Q: The target is an MRM3-like substrate binding domain-containing protein from Streptomyces, possibly a single domain of it, and the binder is a nanobody.

Target: MTPIDAIKDPRIATARSLATRAGRDAAGLCLVEGPSLIRQARAAGARLAYVLTSVDATGDDPSLHAELCDAHMPVHTVRAGLLRKITGGAKPVDWLAVAHLPAPCSTVAPAGSPTRRPR

Starting nanobody: QVQLVESGGGLVQPGGSLRLSCAASGFTLSYLNVGWFRQDPGKEREFVAALVDFKGTPAYADSVKGRFTISRDNAKNTLYLQMNNPKPEDTAVYYCARSRLLSSSVRASRYDYWGQGTQVTVSS

Predicted structure:
């Protein structure tokens, strides 16, 4: 199976859109970084949509890969470096999951309020 | 609408205590990192404390370890910072924040939902 190598691939584009508040809110999705937090998300009953793993890290957590495979979770291998571009971190990112946020329960009017972002 | 509203700031004496609250609406606290940052005028925002996983595992800046305690109440969807034995150096505007993703990183650049802040002043 060929690793995802294009930053415009729909699965990469969706994950990149989750870097913004608007993208997360519109999709009802969020990102989970790393195999430990992915395991915790599953143990907590969070619904994963799919998992991305770097091609050069596929062998470093074979039990997580097997667990996801047994659960019929979509796991997509991506070329080295693509996941770091999604998260914006300086260090390599080897595992990244796209998870469903719980349904919003708020009845408060939608956000139109300005929000300040630290610089 | 996602909102984070801080309260509980004010004047406190060194060695006293103060509890900050952050009421969250429009999202569930456990699915993204939530935390506290602080800022002096003219300086960068500084990490204070965050919950960094689904279980609510805390991470603290070295400068506050043993004095401050972060916690959450999932039923009230509220994040807390218990400030024990505050020092004059803890004087700042304290911000509640939510991350862009769930990650073990506590860098401020990973956070893009911010409250308006609450002033904490520790008398000298």
């Amino acid at each position: 199976m060929t690793p995802i190598d294009a930053i415009k691939d729909p699965r990469i584009a969706t994950a990149r859109s989750l870097a913004t508040r608007a993208g997360r809110d519109a999709a009802g999705l969020c990102l989970v970084e790393g195999p430990s937090l992915i395991r915790q998300a599953r143990a907590a009953g969070a619904r994963l949509a799919y998992v991305l793993t770097s091609v050069d890290a596929t062998g470093d957590d074979p039990s997580l890969h097997a667990e996801l495979c047994d659960a019929h979770m979509p796991v997509h291998t991506v070329r080295a470096g693509l996941l770091r571009k999604i998260t914006g971190g300086a260090k390599p990112v080897d595992w990244l999951a796209v998870a469903h946020l719980p349904a919003p329960c708020s009845t408060v009017a939608p956000a139109g309020s300005p929000t300040r972002r630290p610089r | 609408q996602v909102q984070l509203v801080e309260s509980g700031g004010g004047l406190v004496q060194p060695g006293g205590s103060l509890r900050l609250s952050c009421a969250a609406s429009g999202f569930t606290l456990s699915y993204l990192n939530v935390g506290w940052f602080r800022q002096d005028p003219g300086k960068e925002r500084e990490f204070v404390a965050a919950l960094v996983d689904f279980k609510g595992t805390p991470a603290y800046a070295d400068s506050v370890k043993g004095r401050f305690t972060i916690s959450r109440d999932n039923a009230k969807n509220t994040l807390y910072l218990q400030m024990n034995n505050p020092k004059p150096e803890d004087t700042a505007v304290y911000y509640c924040a939510r991350s862009r993703l769930l990650s073990s990183s506590v860098r401020a650049s990973r956070y893009d939902y911010w409250g308006q802040g609450t002033q904490v002043t520790v008398s000298s």

How does the starting design sit?

A: All structures and outcomes here are computed, and none is confirmed by experiment. Residues are numbered sequentially along each chain, not by an antibody scheme.

The binder's CDR3 lies along a target strand, where its Leu102 makes backbone hydrogen bonds with the target's Leu31 and Glu33. The same loop reaches the target's helical Arg21, Arg24 and Asp25. CDR2 meets the helix bearing the target's Gln40, Ala41 and Ala44, while CDR1 rests on the target's Cys30, Ala46, Leu101 and Pro102. Each variant is compared with the baseline, the best design up to that point.

Q: What does Phe54Ile in CDR2 do?

A: It is predicted to boost binding. Isoleucine keeps phenylalanine's backbone hydrogen bond to the target's Gln40 and its packing on Gln40 and Ala41, though not on Ala44. The pose shifts, and the binder's Lys55 gains a backbone hydrogen bond to Gln40. A smaller hydrophobic side chain may let the loop settle better against the helix. This becomes the baseline.

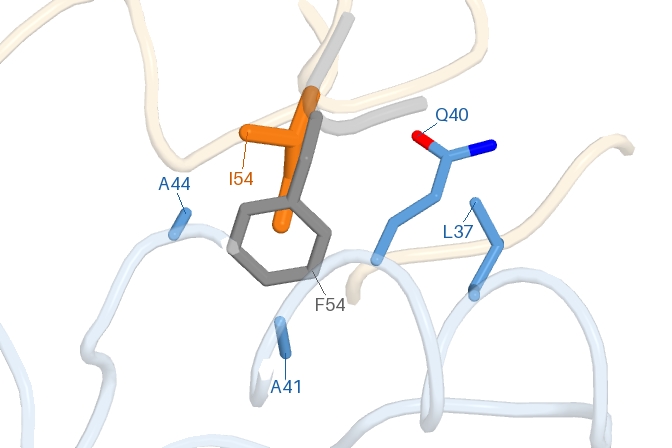
Phe54Ile is shown with the old side chain in gray, the new one in orange, and the target's Leu37, Gln40, Ala41 and Ala44 in blue. These views use one predicted model apiece and draw its polar contacts as dashes; the description keeps to bonds found in a majority of the models.

Q: And Ser105Asp in CDR3?

A: Predicted binding is essentially unchanged. Neither side chain makes a lasting contact with the target, so the added charge probably has nothing to act on. Ser105 stays.

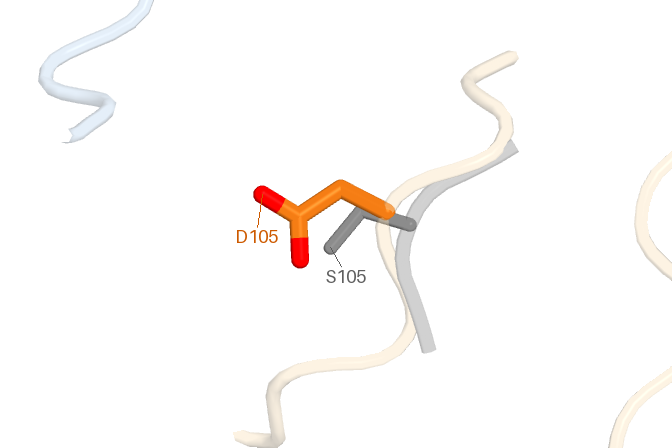
Ser105Asp is shown, with no target residue near enough to draw.

Q: What about Ile54Asp in CDR2 with Leu102Val in CDR3?

A: This variant is expected to be a much weaker binder. It has no reliable pose, whereas Ile54 sits on the target's Gln40 and Ala41, and Leu102 on its Val32 and Leu37. Charging one hydrophobic contact and shortening another could each hurt, but their effects cannot be separated.

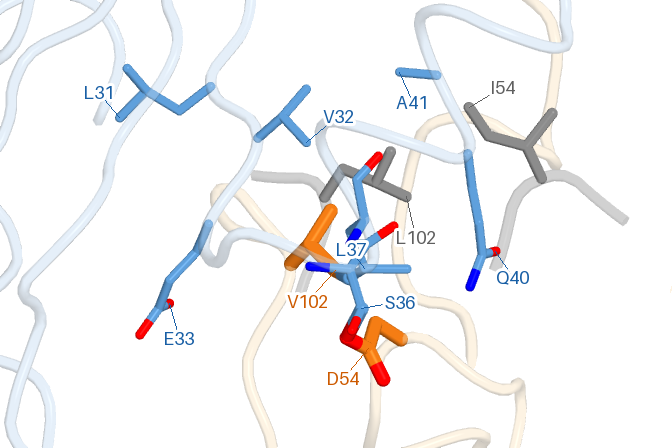
Ile54Asp and Leu102Val appear with the target's Leu31, Val32, Glu33, Leu37, Gln40 and Ala41.

Q: How does Thr28Pro in CDR1 fare?

A: It leaves predicted binding about the same. Proline packs on the target's Pro102 just as threonine does, suggesting that the hydroxyl matters little. The baseline keeps Thr28.

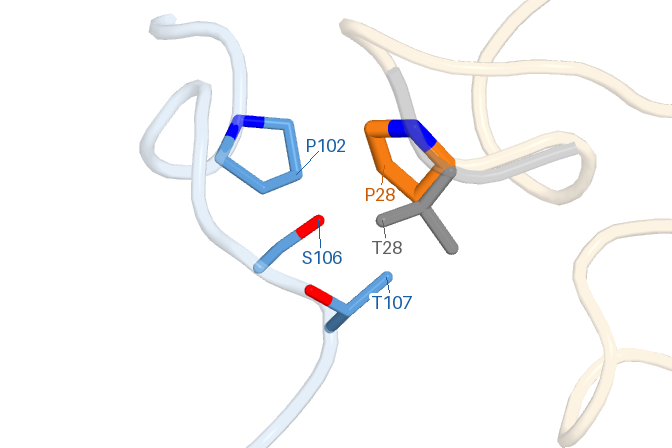
Thr28Pro is drawn beside the target's Pro102, Ser106 and Thr107.

Q: What happens with Tyr113Asp in CDR3?

A: It is predicted to diminish binding sharply. Tyrosine packs on the target's Arg21 and hydrogen bonds to Asp25; aspartate trades both for a salt bridge with Arg21. The pose shifts, and the binder's Arg100 loses its backbone hydrogen bond to the target's Arg24, pairing with Asp25 while lying near Arg24's like charge. The new salt bridges apparently cannot replace the ring and the original loop placement.

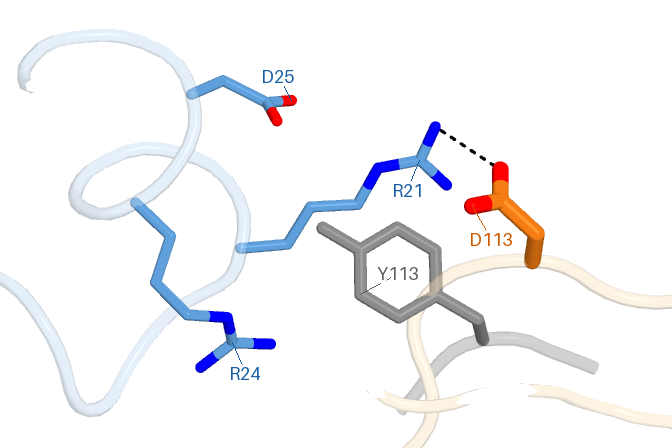
Tyr113Asp is shown with the target's Arg21, Arg24 and Asp25.

Q: And Phe27Lys in CDR1 with Arg110His in CDR3?

A: The pair is expected to make a stronger binder. Phe27 has no stable contact, and lysine only grazes the target's Pro104. In the baseline, Arg110 brushes the target's Glu33, Thr87 and Gly89, while histidine brushes only Glu33. The pose shifts, but such faint contacts do not explain the gain, and neither mutation can be credited alone. Both join Ile54 in the new baseline.

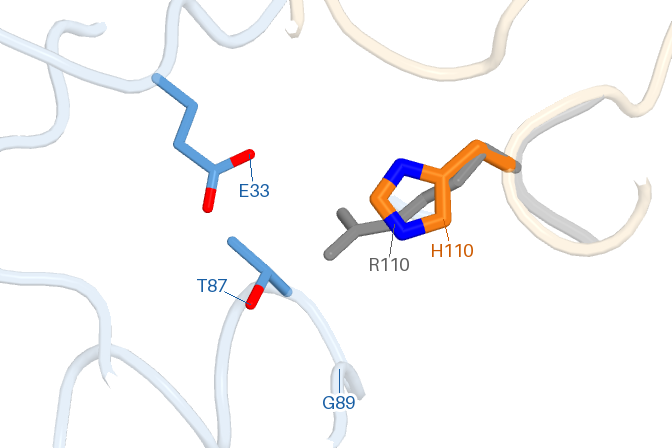
Arg110His appears with the target's Glu33, Thr87 and Gly89.

Q: What do Asp53His in CDR2 and Leu101Arg in CDR3 do?

A: Together they are predicted to diminish binding greatly. Arginine keeps leucine's packing on the target's Leu31 and Thr87, adding a salt bridge with Glu33 and a hydrogen bond to Thr87's backbone, although the binder's Arg100 loses its own bond there. Histidine packs on the target's Leu37 and Gln40 but lacks aspartate's hydrogen bond to Gln40, and the binder's Ile54 and Lys55 also lose contacts with that glutamine. The loosened CDR2 may outweigh the additions.

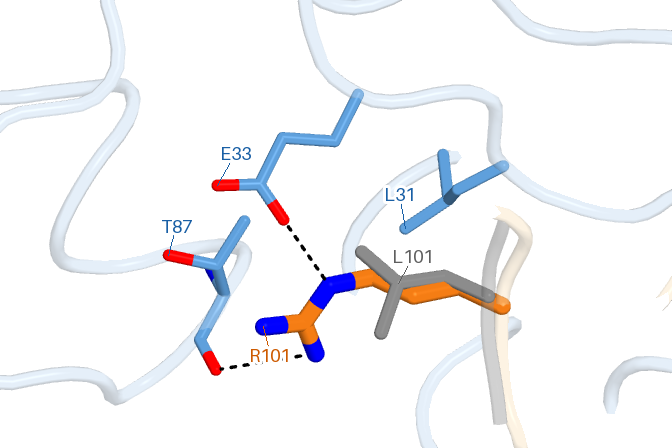
Leu101Arg is drawn with the target's Leu31, Glu33 and Thr87.

Q: How about Leu32Met in CDR1 with Asp112Ser in CDR3?

A: A much weaker binder is expected. Leucine's packing on the target's Cys30 fades to a light touch, aspartate's salt bridge with the target's Arg24 becomes a hydrogen bond, and the pose shifts. Either loss could be responsible.

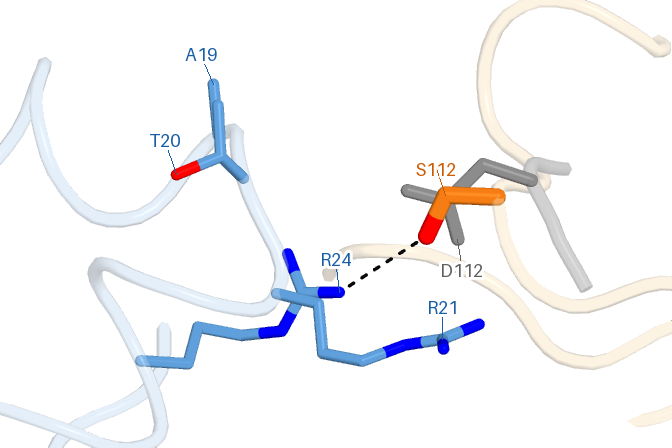
Asp112Ser is shown near the target's Ala19, Thr20, Arg21 and Arg24.

Q: What comes of Leu101Phe with Leu102Thr in CDR3?

A: They are predicted to diminish binding severely. Phenylalanine retains contact with the target's Leu31 and Thr87 and adds Glu33, while threonine keeps the backbone bonds and the packing on the target's Val32 and Leu37. The contacts alone do not explain the drop, though a bulky ring or a smaller, polar side chain may fit less well.

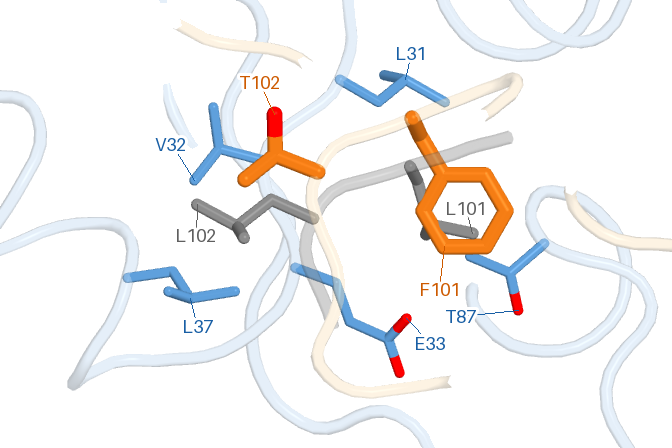
Leu101Phe and Leu102Thr appear with the target's Leu31, Val32, Glu33, Leu37 and Thr87.

Q: And Leu101Phe with Leu102Met?

A: This too is expected to be a far weaker binder. Phenylalanine again adds the target's Glu33, and methionine preserves leucine's contacts. The binder's Lys27 gains contacts with the target's Asp25 and Pro104, but its Leu32 leaves Cys30 and its Arg100 loses the bond to Thr87. The shared phenylalanine is a suspect, though it is never tested alone.

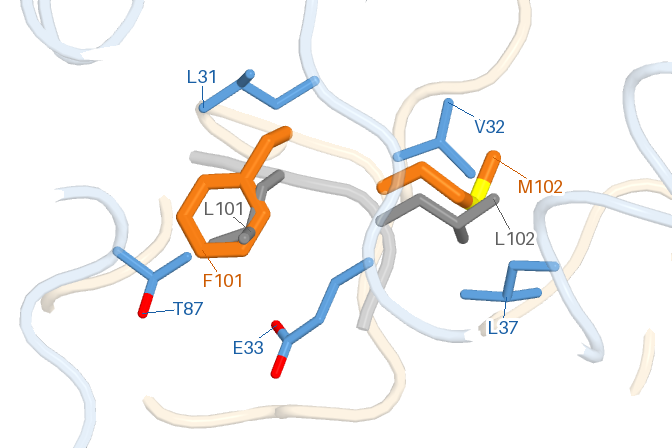
Leu101Phe and Leu102Met are drawn with the target's Leu31, Val32, Glu33, Leu37 and Thr87.

Q: What about Tyr31Lys in CDR1 with Leu101Met in CDR3?

A: The combination is predicted to diminish binding substantially. Methionine packs on the target's Leu31 and Thr87 as leucine does. Lysine gives up tyrosine's packing on the target's Ala46 and Pro102 for a hydrogen bond to Ala44's backbone. The pose shifts, and the binder's Leu32 leaves Cys30. Lost CDR1 packing is a plausible cause, but methionine may contribute.

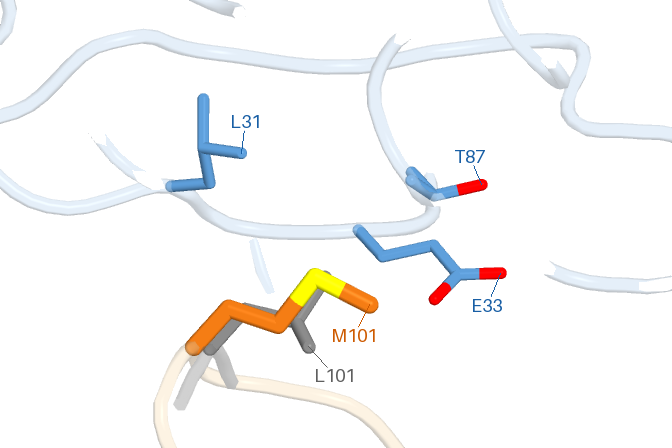
Leu101Met is shown with the target's Leu31, Glu33 and Thr87.

Q: How do Val52Trp and Lys55His in CDR2 fare?

A: They are expected to give a much weaker binder. Tryptophan packs on the target's Leu37, which valine only skims, and histidine packs on Gln40 as lysine does. The pose shifts, perhaps to accommodate the large ring, but the contacts offer no clear explanation.

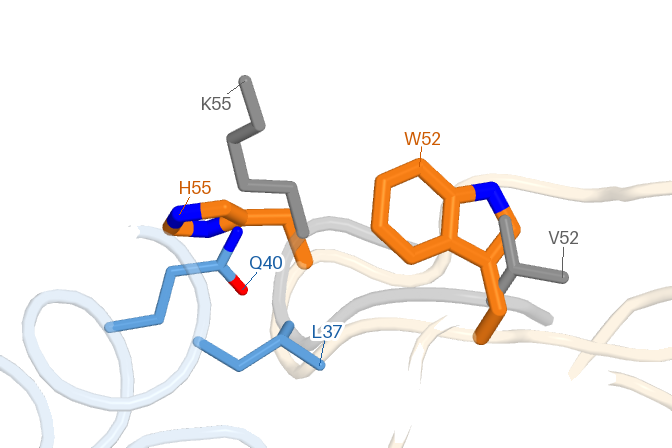
Val52Trp and Lys55His appear beside the target's Leu37 and Gln40.

Q: What does Arg100Ile in CDR3 do?

A: It is predicted to diminish binding drastically, leaving no dependable pose. Arg100 links two parts of the target, bonding to Arg24 through its own backbone and to Thr87's backbone through its side chain. Isoleucine has neither the reach nor the side-chain donors for the latter, which likely matters.

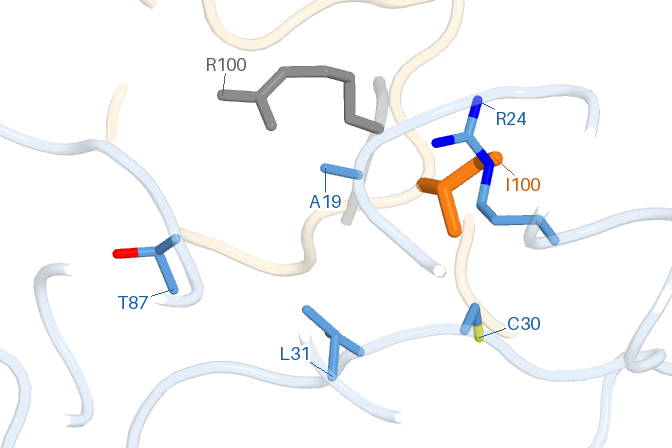
Arg100Ile is overlaid on the baseline pose, with the target's Ala19, Arg24, Cys30, Leu31 and Thr87.

Q: And Leu102Tyr in CDR3?

A: The variant is expected to be a far weaker binder, and its placement is uncertain. Leucine packs on the target's Val32 and Leu37 while its backbone pairs with the strand. Tyrosine may be too bulky there; with the valine, threonine and methionine variants, this suggests a spot particular about shape.

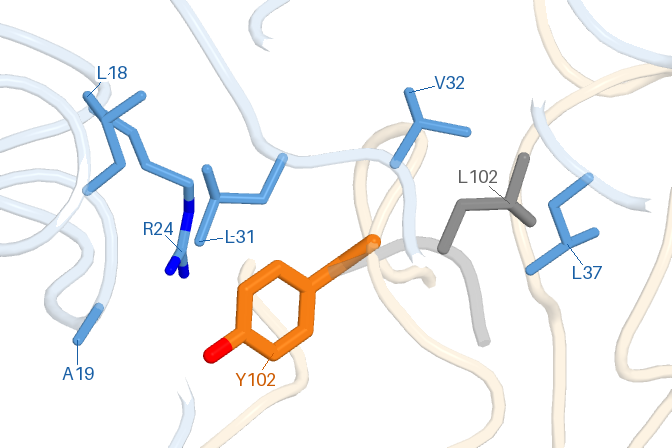
Leu102Tyr is shown with the target's Leu18, Ala19, Arg24, Leu31, Val32 and Leu37.

Q: What happens with Asp53Gln in CDR2?

A: It is predicted to diminish binding strongly. Glutamine packs on the target's Leu37 and Gln40 but loses aspartate's hydrogen bond to Gln40. The binder's Lys55 also comes off Gln40, while its Leu101 gains contact with Glu33. The extra packing seems a poor substitute for that bond.

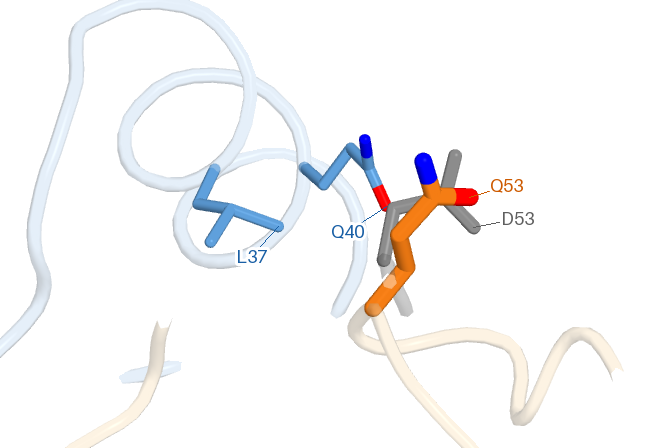
Asp53Gln is drawn with the target's Leu37 and Gln40.

Q: And Asp53Ser?

A: Again, a much weaker binder is expected. Serine scarcely reaches the target's Leu37 and Gln40, and the binder's Ile54 and Lys55 lose their hold on Gln40. Histidine, glutamine and serine all miss the hydrogen bond, suggesting that aspartate's length and carboxylate position the whole loop.

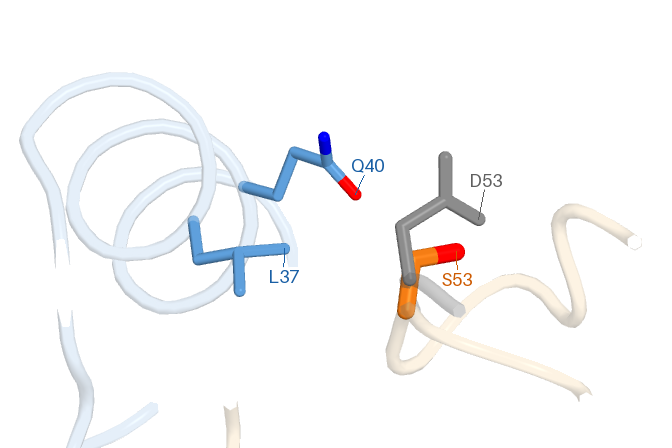
Asp53Ser appears with the target's Leu37 and Gln40.

Q: What about Gly26Val in CDR1?

A: It is predicted to diminish binding. Glycine lightly touches the target's Pro104 and Cys105, whereas valine has no persistent contact. That small loss explains little; the loop may need glycine's backbone freedom.

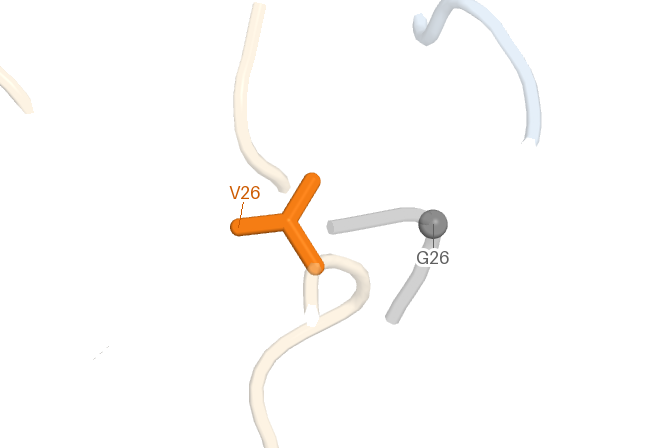
Gly26Val is shown with the old binder overlaid on the new pose and no target residue near enough to draw.

Q: How do Tyr31Phe in CDR1 and Ser103Leu in CDR3 fare?

A: This variant is expected to be a far weaker binder, with no trustworthy pose. Tyr31 packs on the target's Ala46 and Pro102, and Ser103 hydrogen bonds to its Glu33. Phenylalanine keeps the ring while leucine cannot make that bond, so Ser103Leu looks the likelier cause, although neither mutation is isolated.

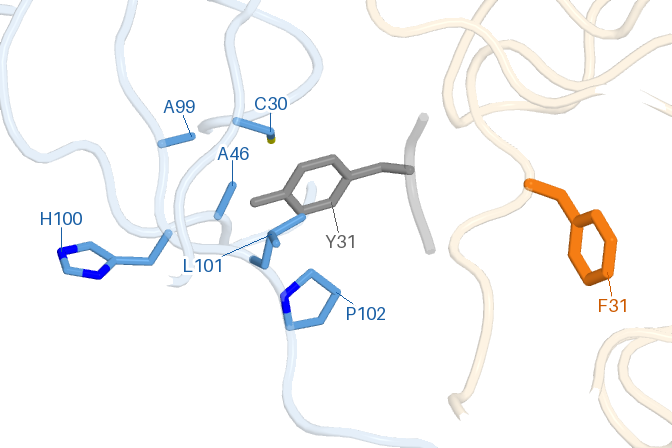
Tyr31Phe is overlaid on the baseline pose, with the target's Cys30, Ala46, His100, Leu101 and Pro102.

Q: Which design is best overall?

A: The one carrying Phe27Lys, Phe54Ile and Arg110His. It is expected to be a much stronger binder than the start, with moderate confidence in the modelled interface.

Final nanobody: QVQLVESGGGLVQPGGSLRLSCAASGKTLSYLNVGWFRQDPGKEREFVAALVDIKGTPAYADSVKGRFTISRDNAKNTLYLQMNNPKPEDTAVYYCARSRLLSSSVRASHYDYWGQGTQVTVSS

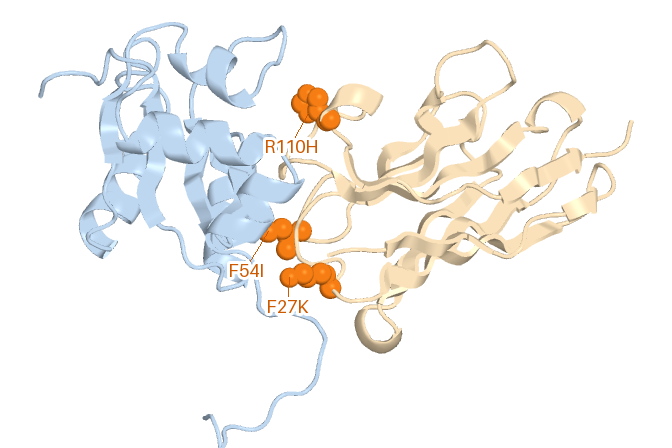
The final complex shows the target in pale blue, the binder in pale orange and the mutated side chains as orange spheres.

Q: What does this target want from a binder?

A: The predictions favor a CDR3 paired with the target's Leu31 to Glu33 strand. On the binder, that means leucines at 101 and 102 for packing, Arg100 to reach the target's Thr87, and a small hydrogen-bonding Ser103 for Glu33. The target's Arg24 suits the acidic Asp112, and its Arg21 the aromatic Tyr113.

At the target's Gln40 helix, they favor the binder's Asp53 for hydrogen bonding and a compact hydrophobic Ile54. In CDR1, they favor Tyr31 against the target's Ala46 and Pro102, Leu32 against Cys30, and a flexible Gly26. Lys27 and His110 are supported only as a pair, and several other preferences also rest on paired mutations. Binder positions 28 and 105 tolerate the substitutions tried.

The predictions argue against replacing Asp53 or Arg100, putting a bulky ring at binder position 102, or trading established packing for a new salt bridge.